User: The target is an EthD domain-containing protein.

Target sequence: MHRLTVLYPPPADEAHFREYYVGTHLPLAAKLPGLRQSQYSFDVASLGGQPRYFAVFHADFDSAEAMAAALGSEAGRAVAADVPNYATGGVEMIHYPLS

Starting binder sequence: DFPKDLFDYLREQYQELLKDKKLKKKDVKQATKTFNFWKNQFPENKEEIKELEKLVKELKKRL

A model of the two together, with the target as the first chain:
């Protein structure tokens, strides 16, 4: 299993982020080929100090190659191109194998 | 690889916009917003950014 993790710093408009992400962006992400499962959360807490992230998303694939194929697909490129419509605080994207 | 694929996708999208004889101001604003977002995210992709800057300038001239 290989995980893509997307972290979103706080946006300028949190209400818009919540509405757009759930209503528009997540339906696009659900079309990713090879997506095994995904999860998200809002209101991410820090174990010390102010939280640096407003939201987190996880997507699991069979392999790094499966993830790369999904991201390089038309669906994957459309998902990435949609991010600026809600993520005014930016985005951080990391990936790693799961043991 | 991902940043290059994303910028290549945007280039293809903006080239299609330039062919649109009914290009609207809102489409150019959206294209500019999307480009600036990803340019700030991946500033090291200088060749791709340079190409897209040219296309955004061309889109703005069509208004």
């Amino acid at each position: 299993m290989h995980r893509l993790t997307v972290l979103y710093p706080p946006p300028a408009d949190e209400a818009h982020f919540r509405e757009y992400y759930v209503g528009t962006h997540l339906p696009l992400a659900a079309k990713l080929p090879g997506l095994r499962q995904s999860q998200y959360s809002f209101d991410v807490a820090s174990l010390g100090g102010q939280p640096r992230y407003f939201a987190v998303f996880h997507a699991d694939f069979d392999s790094a190659e499966a993830m790369a194929a999904a991201l390089g697909s038309e669906a994957g490129r459309a998902v990435a191109a949609d991010v600026p419509n809600y993520a005014t605080g930016g985005v951080e994207m990391i990936h790693y194998p799961l043991s | 690889d991902f940043p290059k694929d994303l910028f290549d996708y945007l280039r293809e999208q903006y080239q299609e916009l330039l062919k649109d004889k009914k290009l609207k101001k809102k489409d150019v604003k959206q294209a500019t917003k999307t480009f600036n977002f990803w340019k700030n995210q991946f500033p090291e992709n200088k060749e791709e950014i340079k190409e897209l800057e040219k296309l955004v300038k061309e889109l703005k001239k069509r208004l």

Model: All structures here are computed rather than measured, and each effect on binding is a prediction drawn from the modelled interface.

User: Binder Q15, in helix 1, has no lasting contact with the target. Is Q15->S an upgrade over the starting design for binding?

Model: No, it's predicted to be a sideways move. Serine makes no lasting contact either, so shortening this side chain probably takes nothing from the interface. The starting design remains the incumbent.

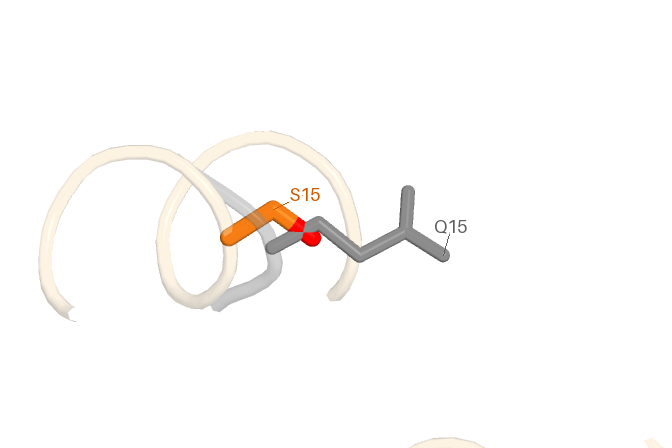
Binder Q15->S, with the old side chain gray and the new one orange; target residues, otherwise blue, are too distant to appear. In every panel, a dashed line is a polar contact in that particular model; only those that persist from model to model count as bonds in the text.

User: Binder Y9, in helix 1, lies against target R77, A78 and A81. With Y9->E, would the complex be more or less stable?

Model: Much less stable, by prediction. The binder can no longer be placed with confidence, so glutamate's contacts are unknown. The ring likely covers the target's alanines and arginine stem in a way that a small, charged group cannot.

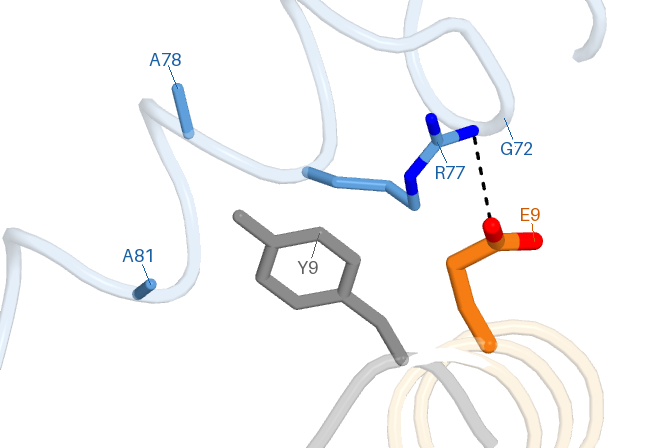
Binder Y9->E beside target G72, R77, A78 and A81.

User: Binder F2, in helix 1, rests on target L71, A80 and M93, while binder T34, in helix 2, grazes target A81 and P84. Which way does affinity move with F2->V/T34->V?

Model: Downward, in the prediction. V34 settles against target P84, but V2 reaches only target L71. Losing the ring's hydrophobic reach is a plausible cause, though the effects of the two substitutions can't be separated.

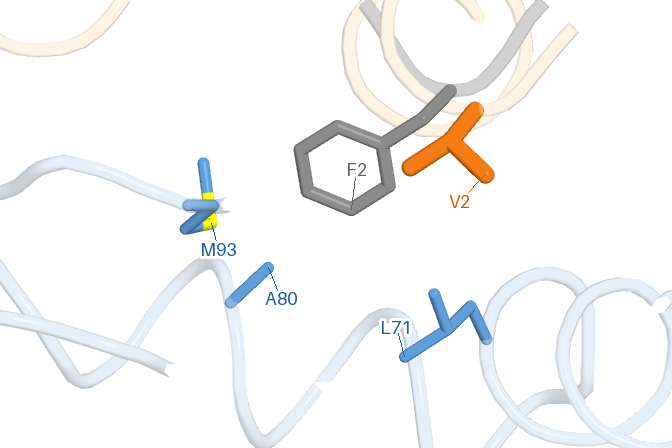
Binder F2->V with target L71, A80 and M93.

User: Back at binder Q15, which sits clear of the target, is Q15->E an upgrade over the incumbent?

Model: No, predicted binding is about the same. Glutamate also stays off the target. Together with the serine result, this suggests the position tolerates polar side chains of differing size and charge.

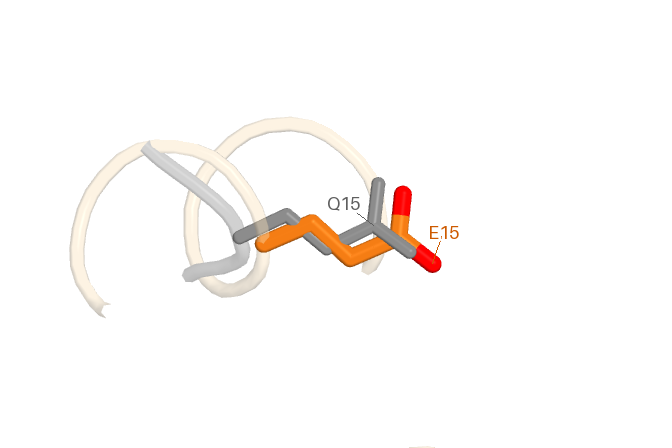
Binder Q15->E, with no target residue near enough to draw.

User: Binder D5, in helix 1, brushes target G72 and R77. Would D5->E make the complex more or less stable?

Model: About equally stable, as modelled. Glutamate brushes the same residues. It keeps the negative charge, and its extra length apparently adds nothing useful here, so D5 stays.

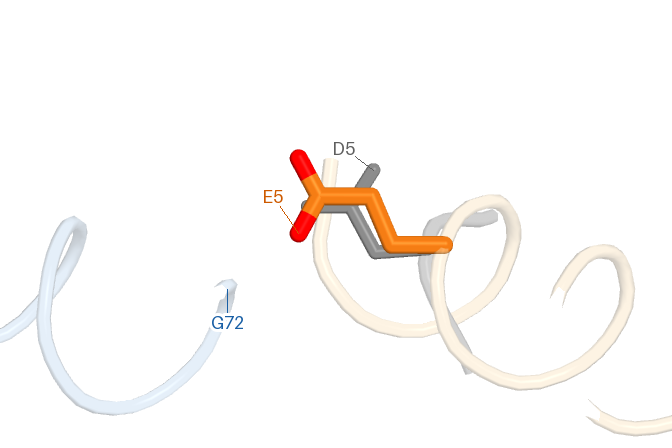
Binder D5->E next to target G72.

User: Where does affinity go with Y9->K, replacing the binder ring that lies on target R77, A78 and A81?

Model: It is predicted to fall, and again no reliable binding arrangement emerges. Lysine costs less than glutamate did, but since either charge hurts, the loss of the aromatic surface is the likelier shared cause.

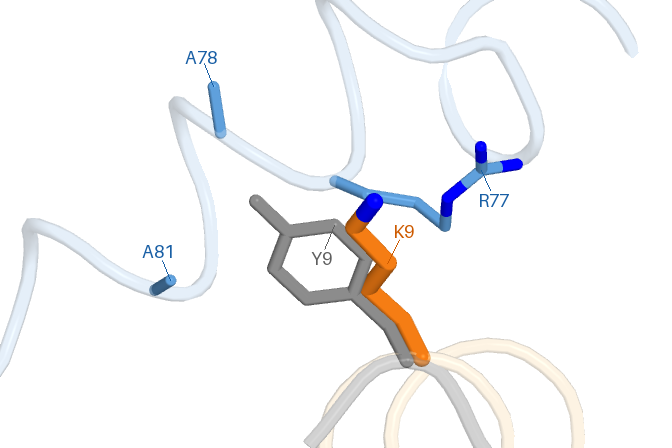
Binder Y9->K with target R77, A78 and A81.

User: Binder F37, in helix 2, nestles among target V83, P84, A87, G90 and V91. Does F37->K improve on the incumbent?

Model: No, it's a large predicted downgrade. The binder's placement becomes too uncertain to assign contacts. This target patch is nonpolar, so lysine would presumably bring a poorly compensated charge to a site suited to a ring.

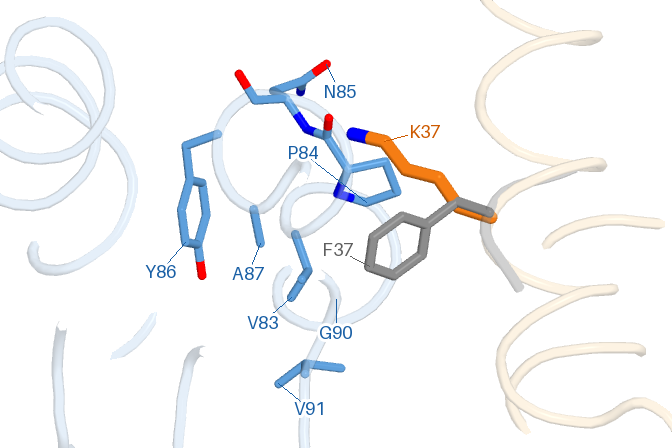
Binder F37->K, overlaid on the earlier design's pose, with target V83, P84, A87, G90 and V91.

User: Binder W38, in helix 2, hydrogen-bonds to the backbone of target A80 and presses against target A80, V83, P84, V91 and M93. Would the complex be more or less stable with W38->Y?

Model: Less stable, according to the prediction. Tyrosine keeps the hydrogen bond and the contacts with target A80 and P84, and binder T34 now leans on that proline too. However, tyrosine misses target V83, V91 and M93, suggesting that tryptophan's broad double ring matters beyond its hydrogen bond.

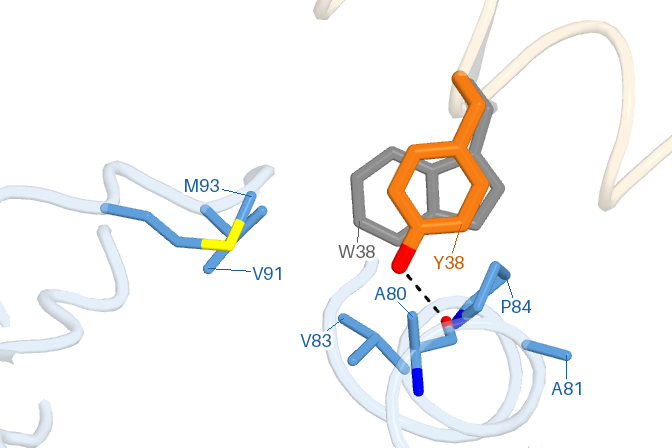
Binder W38->Y among target A80, A81, V83, P84, V91 and M93.

User: Binder K33, in helix 2, skims target P84 and N85. Which direction does affinity take with K33->D?

Model: Upward, as computed, and this design becomes the incumbent. Aspartate has no persistent target contact, so no new interaction explains the gain. Removing a long, positive side chain from the edge of the interface may be what helps.

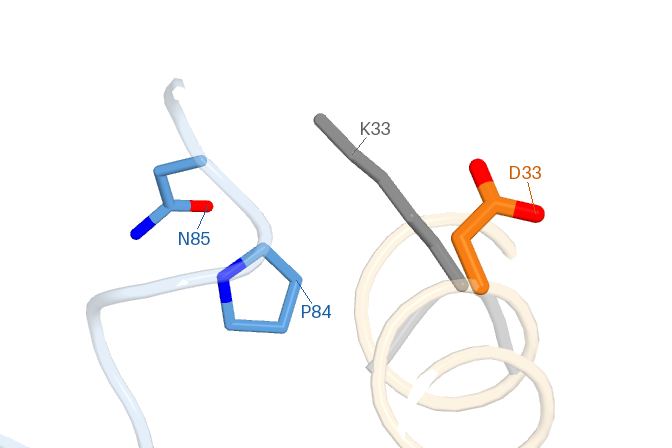
Binder K33->D near target P84 and N85.

User: Binder Y14, in helix 1, doesn't engage the target. Is Y14->R an upgrade over the new incumbent?

Model: No, it's a predicted downgrade. Arginine doesn't engage the target either, so the contacts offer no explanation. Tyrosine might help support the binder's own fold.

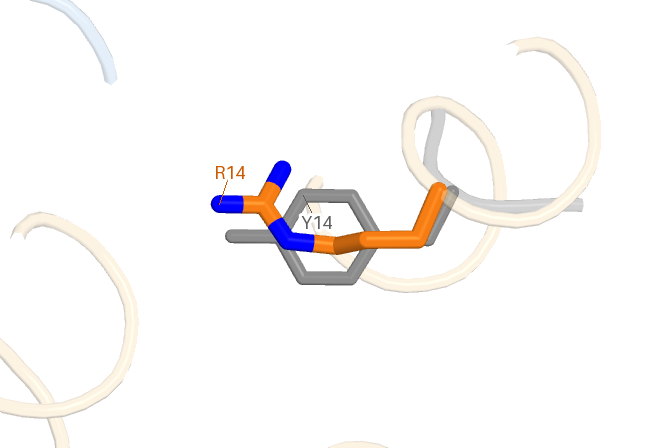
Binder Y14->R, with no target residue within drawing range.

User: Binder D5 still brushes target G72 and R77. With D33 now in the binder, would D5->E leave the complex more or less stable?

Model: Less stable, the prediction says. Glutamate makes only glancing contact with target L71, G72 and R77, which doesn't explain the drop. The same substitution was neutral earlier, so its effect may depend on the rest of the binder.

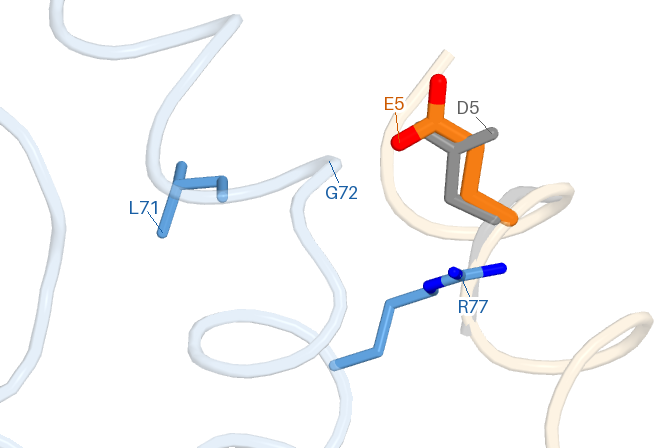
Binder D5->E with target L71, G72 and R77.

User: Next to that lightly touching D5, binder L6 sits on target A80 and A81. How does affinity move with D5->V/L6->F?

Model: Sharply downward, by prediction. V5 just grazes target G72, and F6 keeps leucine's partners. Binder Q41 gains packing against target V91, but binder Y9 loses target A78 and A81, and binder Q30 loses its hydrogen bond to target N85. The bulkier ring may wedge nearby contacts apart, although neither substitution can be blamed alone.

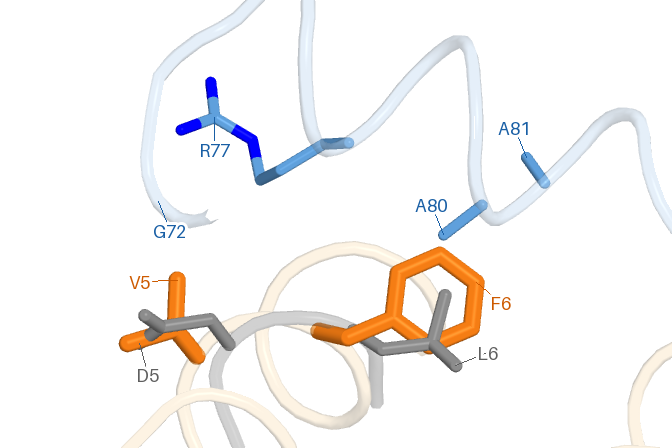
Binder D5->V/L6->F beside target G72, R77, A80 and A81.

User: Binder T34 only just reaches target A81 and P84. Is T34->K an upgrade for binding?

Model: Yes, it's a predicted upgrade, and K34 joins D33 in the incumbent. Lysine hydrogen-bonds to the backbone of target A81 and lies along target P84, while binder W38 gives up its packing on target A80. Length probably helps, letting the carbon stem cover the proline as the amine reaches a backbone carbonyl.

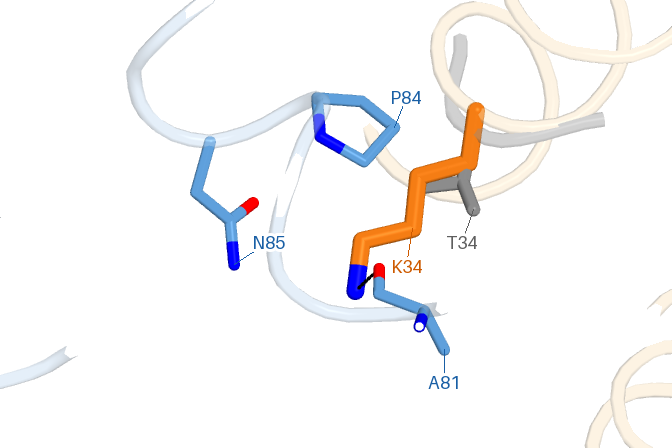
Binder T34->K with target A81, P84 and N85.

User: Binder W38 now rests on target V83, P84, V91 and M93. If W38->Y went into this incumbent, would the complex be more or less stable?

Model: Far less stable, as modelled. Tyrosine holds no consistent contact, and the binder shifts on the target. Binder F2 leaves target L71 and picks up target V83 and V91, while binder L6 trades target A80 and A81 for P84. Tryptophan seems to anchor the binder's position, with F2 sliding toward the vacated patch in its absence.

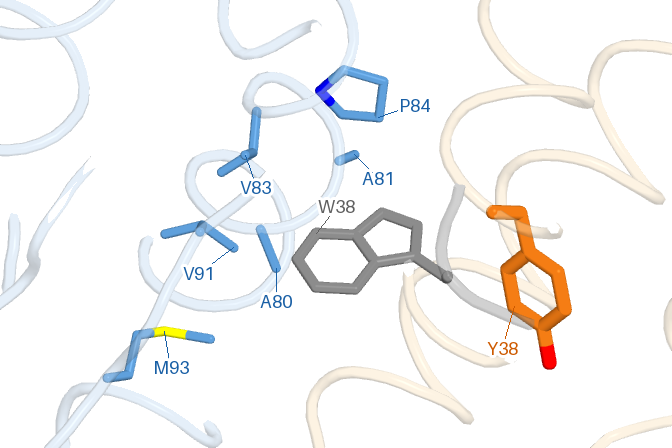
Binder W38->Y alongside target A80, A81, V83, P84, V91 and M93.

User: Neither binder D33 nor binder E58, in helix 3, keeps contact with the target. Which way does affinity go with D33->N/E58->K?

Model: Upward, in the prediction, so both substitutions enter the incumbent. N33 lightly touches target P84, and K58 stays off the target. A small, neutral amide may suit the proline's surroundings, or the more positive overall charge may matter. The contacts change too little to say, and neither substitution can take sole credit.

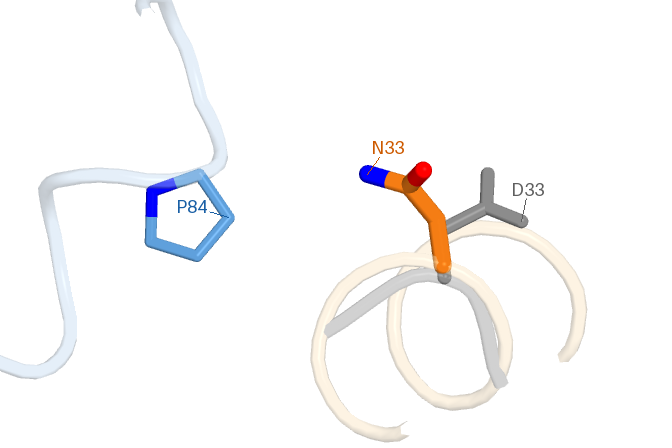
Binder D33->N next to target P84.

User: Binder N45 sits in a loop without a regular target partner. Is N45->Q a step up from the incumbent?

Model: No, predicted binding takes a step down. Glutamine finds no partner either, leaving the result unexplained by contacts. Asparagine adopts some turn shapes more readily than glutamine, which could matter in this loop.

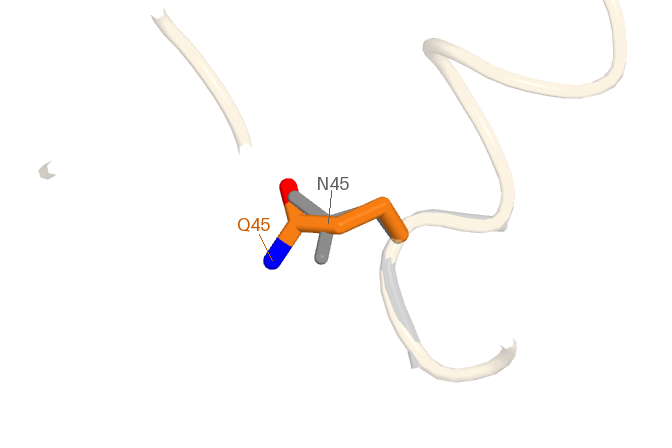
Binder N45->Q, with the target too far away to be drawn.

User: Would the complex be more or less stable with D5->N, where the binder's aspartate skims target G72 and R77?

Model: It's expected to be about equally stable, so the incumbent stands. Asparagine keeps the same faint contacts, which suggests that a negative charge near target R77 contributes little.

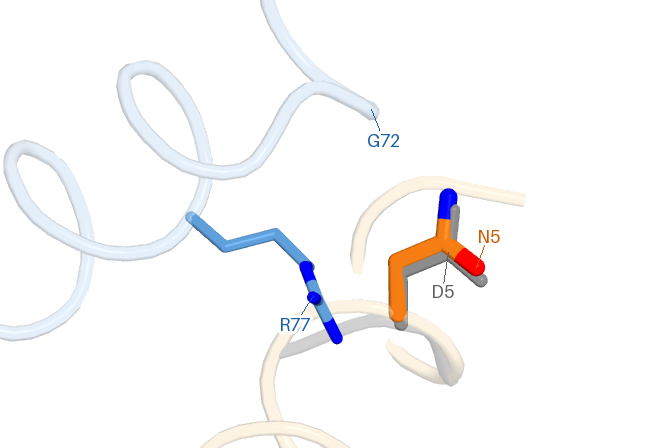
Binder D5->N near target G72 and R77.

User: Binder Q13, in helix 1, and binder E44, in a loop, both lack lasting target contacts. Where does affinity move with Q13->K/E44->D?

Model: Essentially nowhere; predicted affinity stays put, and neither substitution is kept. K13 grazes target E74, while D44 remains out of contact. The lysine and glutamate carry opposite charges, but so slight an encounter probably offers little.

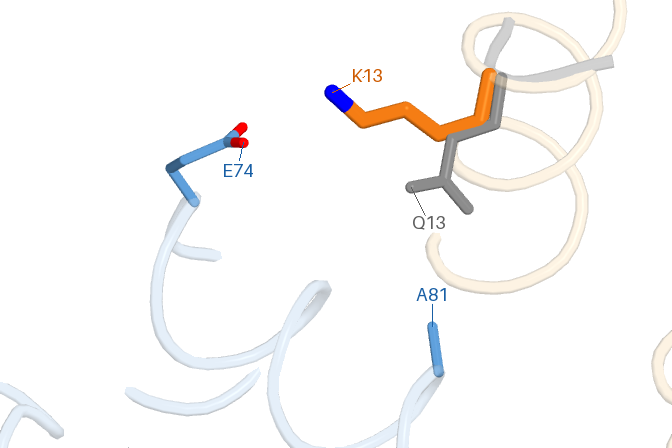
Binder Q13->K with target E74 and A81.

User: Which design comes out best overall?

Model: The incumbent, which carries K33->N/T34->K/E58->K relative to the start. Its predicted binding is far better than the starting design's, and its interface is modelled with confidence.

Final binder sequence: DFPKDLFDYLREQYQELLKDKKLKKKDVKQATNKFNFWKNQFPENKEEIKELEKLVKKLKKRL

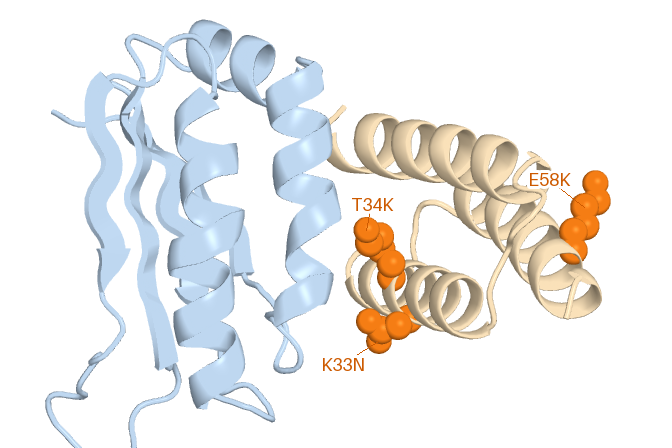
The whole final complex, with the target pale blue, the binder pale orange and the side chains that differ from the start as orange spheres.

User: What does this target want from a binder?

Model: The predictions favor broad hydrophobic coverage from two helices. In binder helix 1, F2 spans target L71, A80 and M93, L6 fits against target A80 and A81, and Y9 covers target R77, A78 and A81. Position 9 appears to need its ring. A ring at 2 and leucine at 6 also look preferable, though that evidence comes from paired substitutions.

In binder helix 2, the predictions favor phenylalanine at 37, against target V83, P84, A87, G90 and V91, and tryptophan at 38, across target V83, P84, V91 and M93. Position 34 suits a long hydrogen-bond donor, with lysine reaching the backbone of target A81, while a short polar residue looks better than lysine at 33. Binder Q41 hydrogen-bonds to the backbone of target V91 and binder F42 rests on target M93, though alternatives to these are untested.

The predictions argue against charged replacements at binder positions 9 and 37, against shrinking W38 even to tyrosine, and tentatively against extra bulk around 5 and 6. Binder position 15 accepts other polar residues, but lying off the interface is no guarantee of tolerance, and the predictions favor keeping binder Y14 and N45.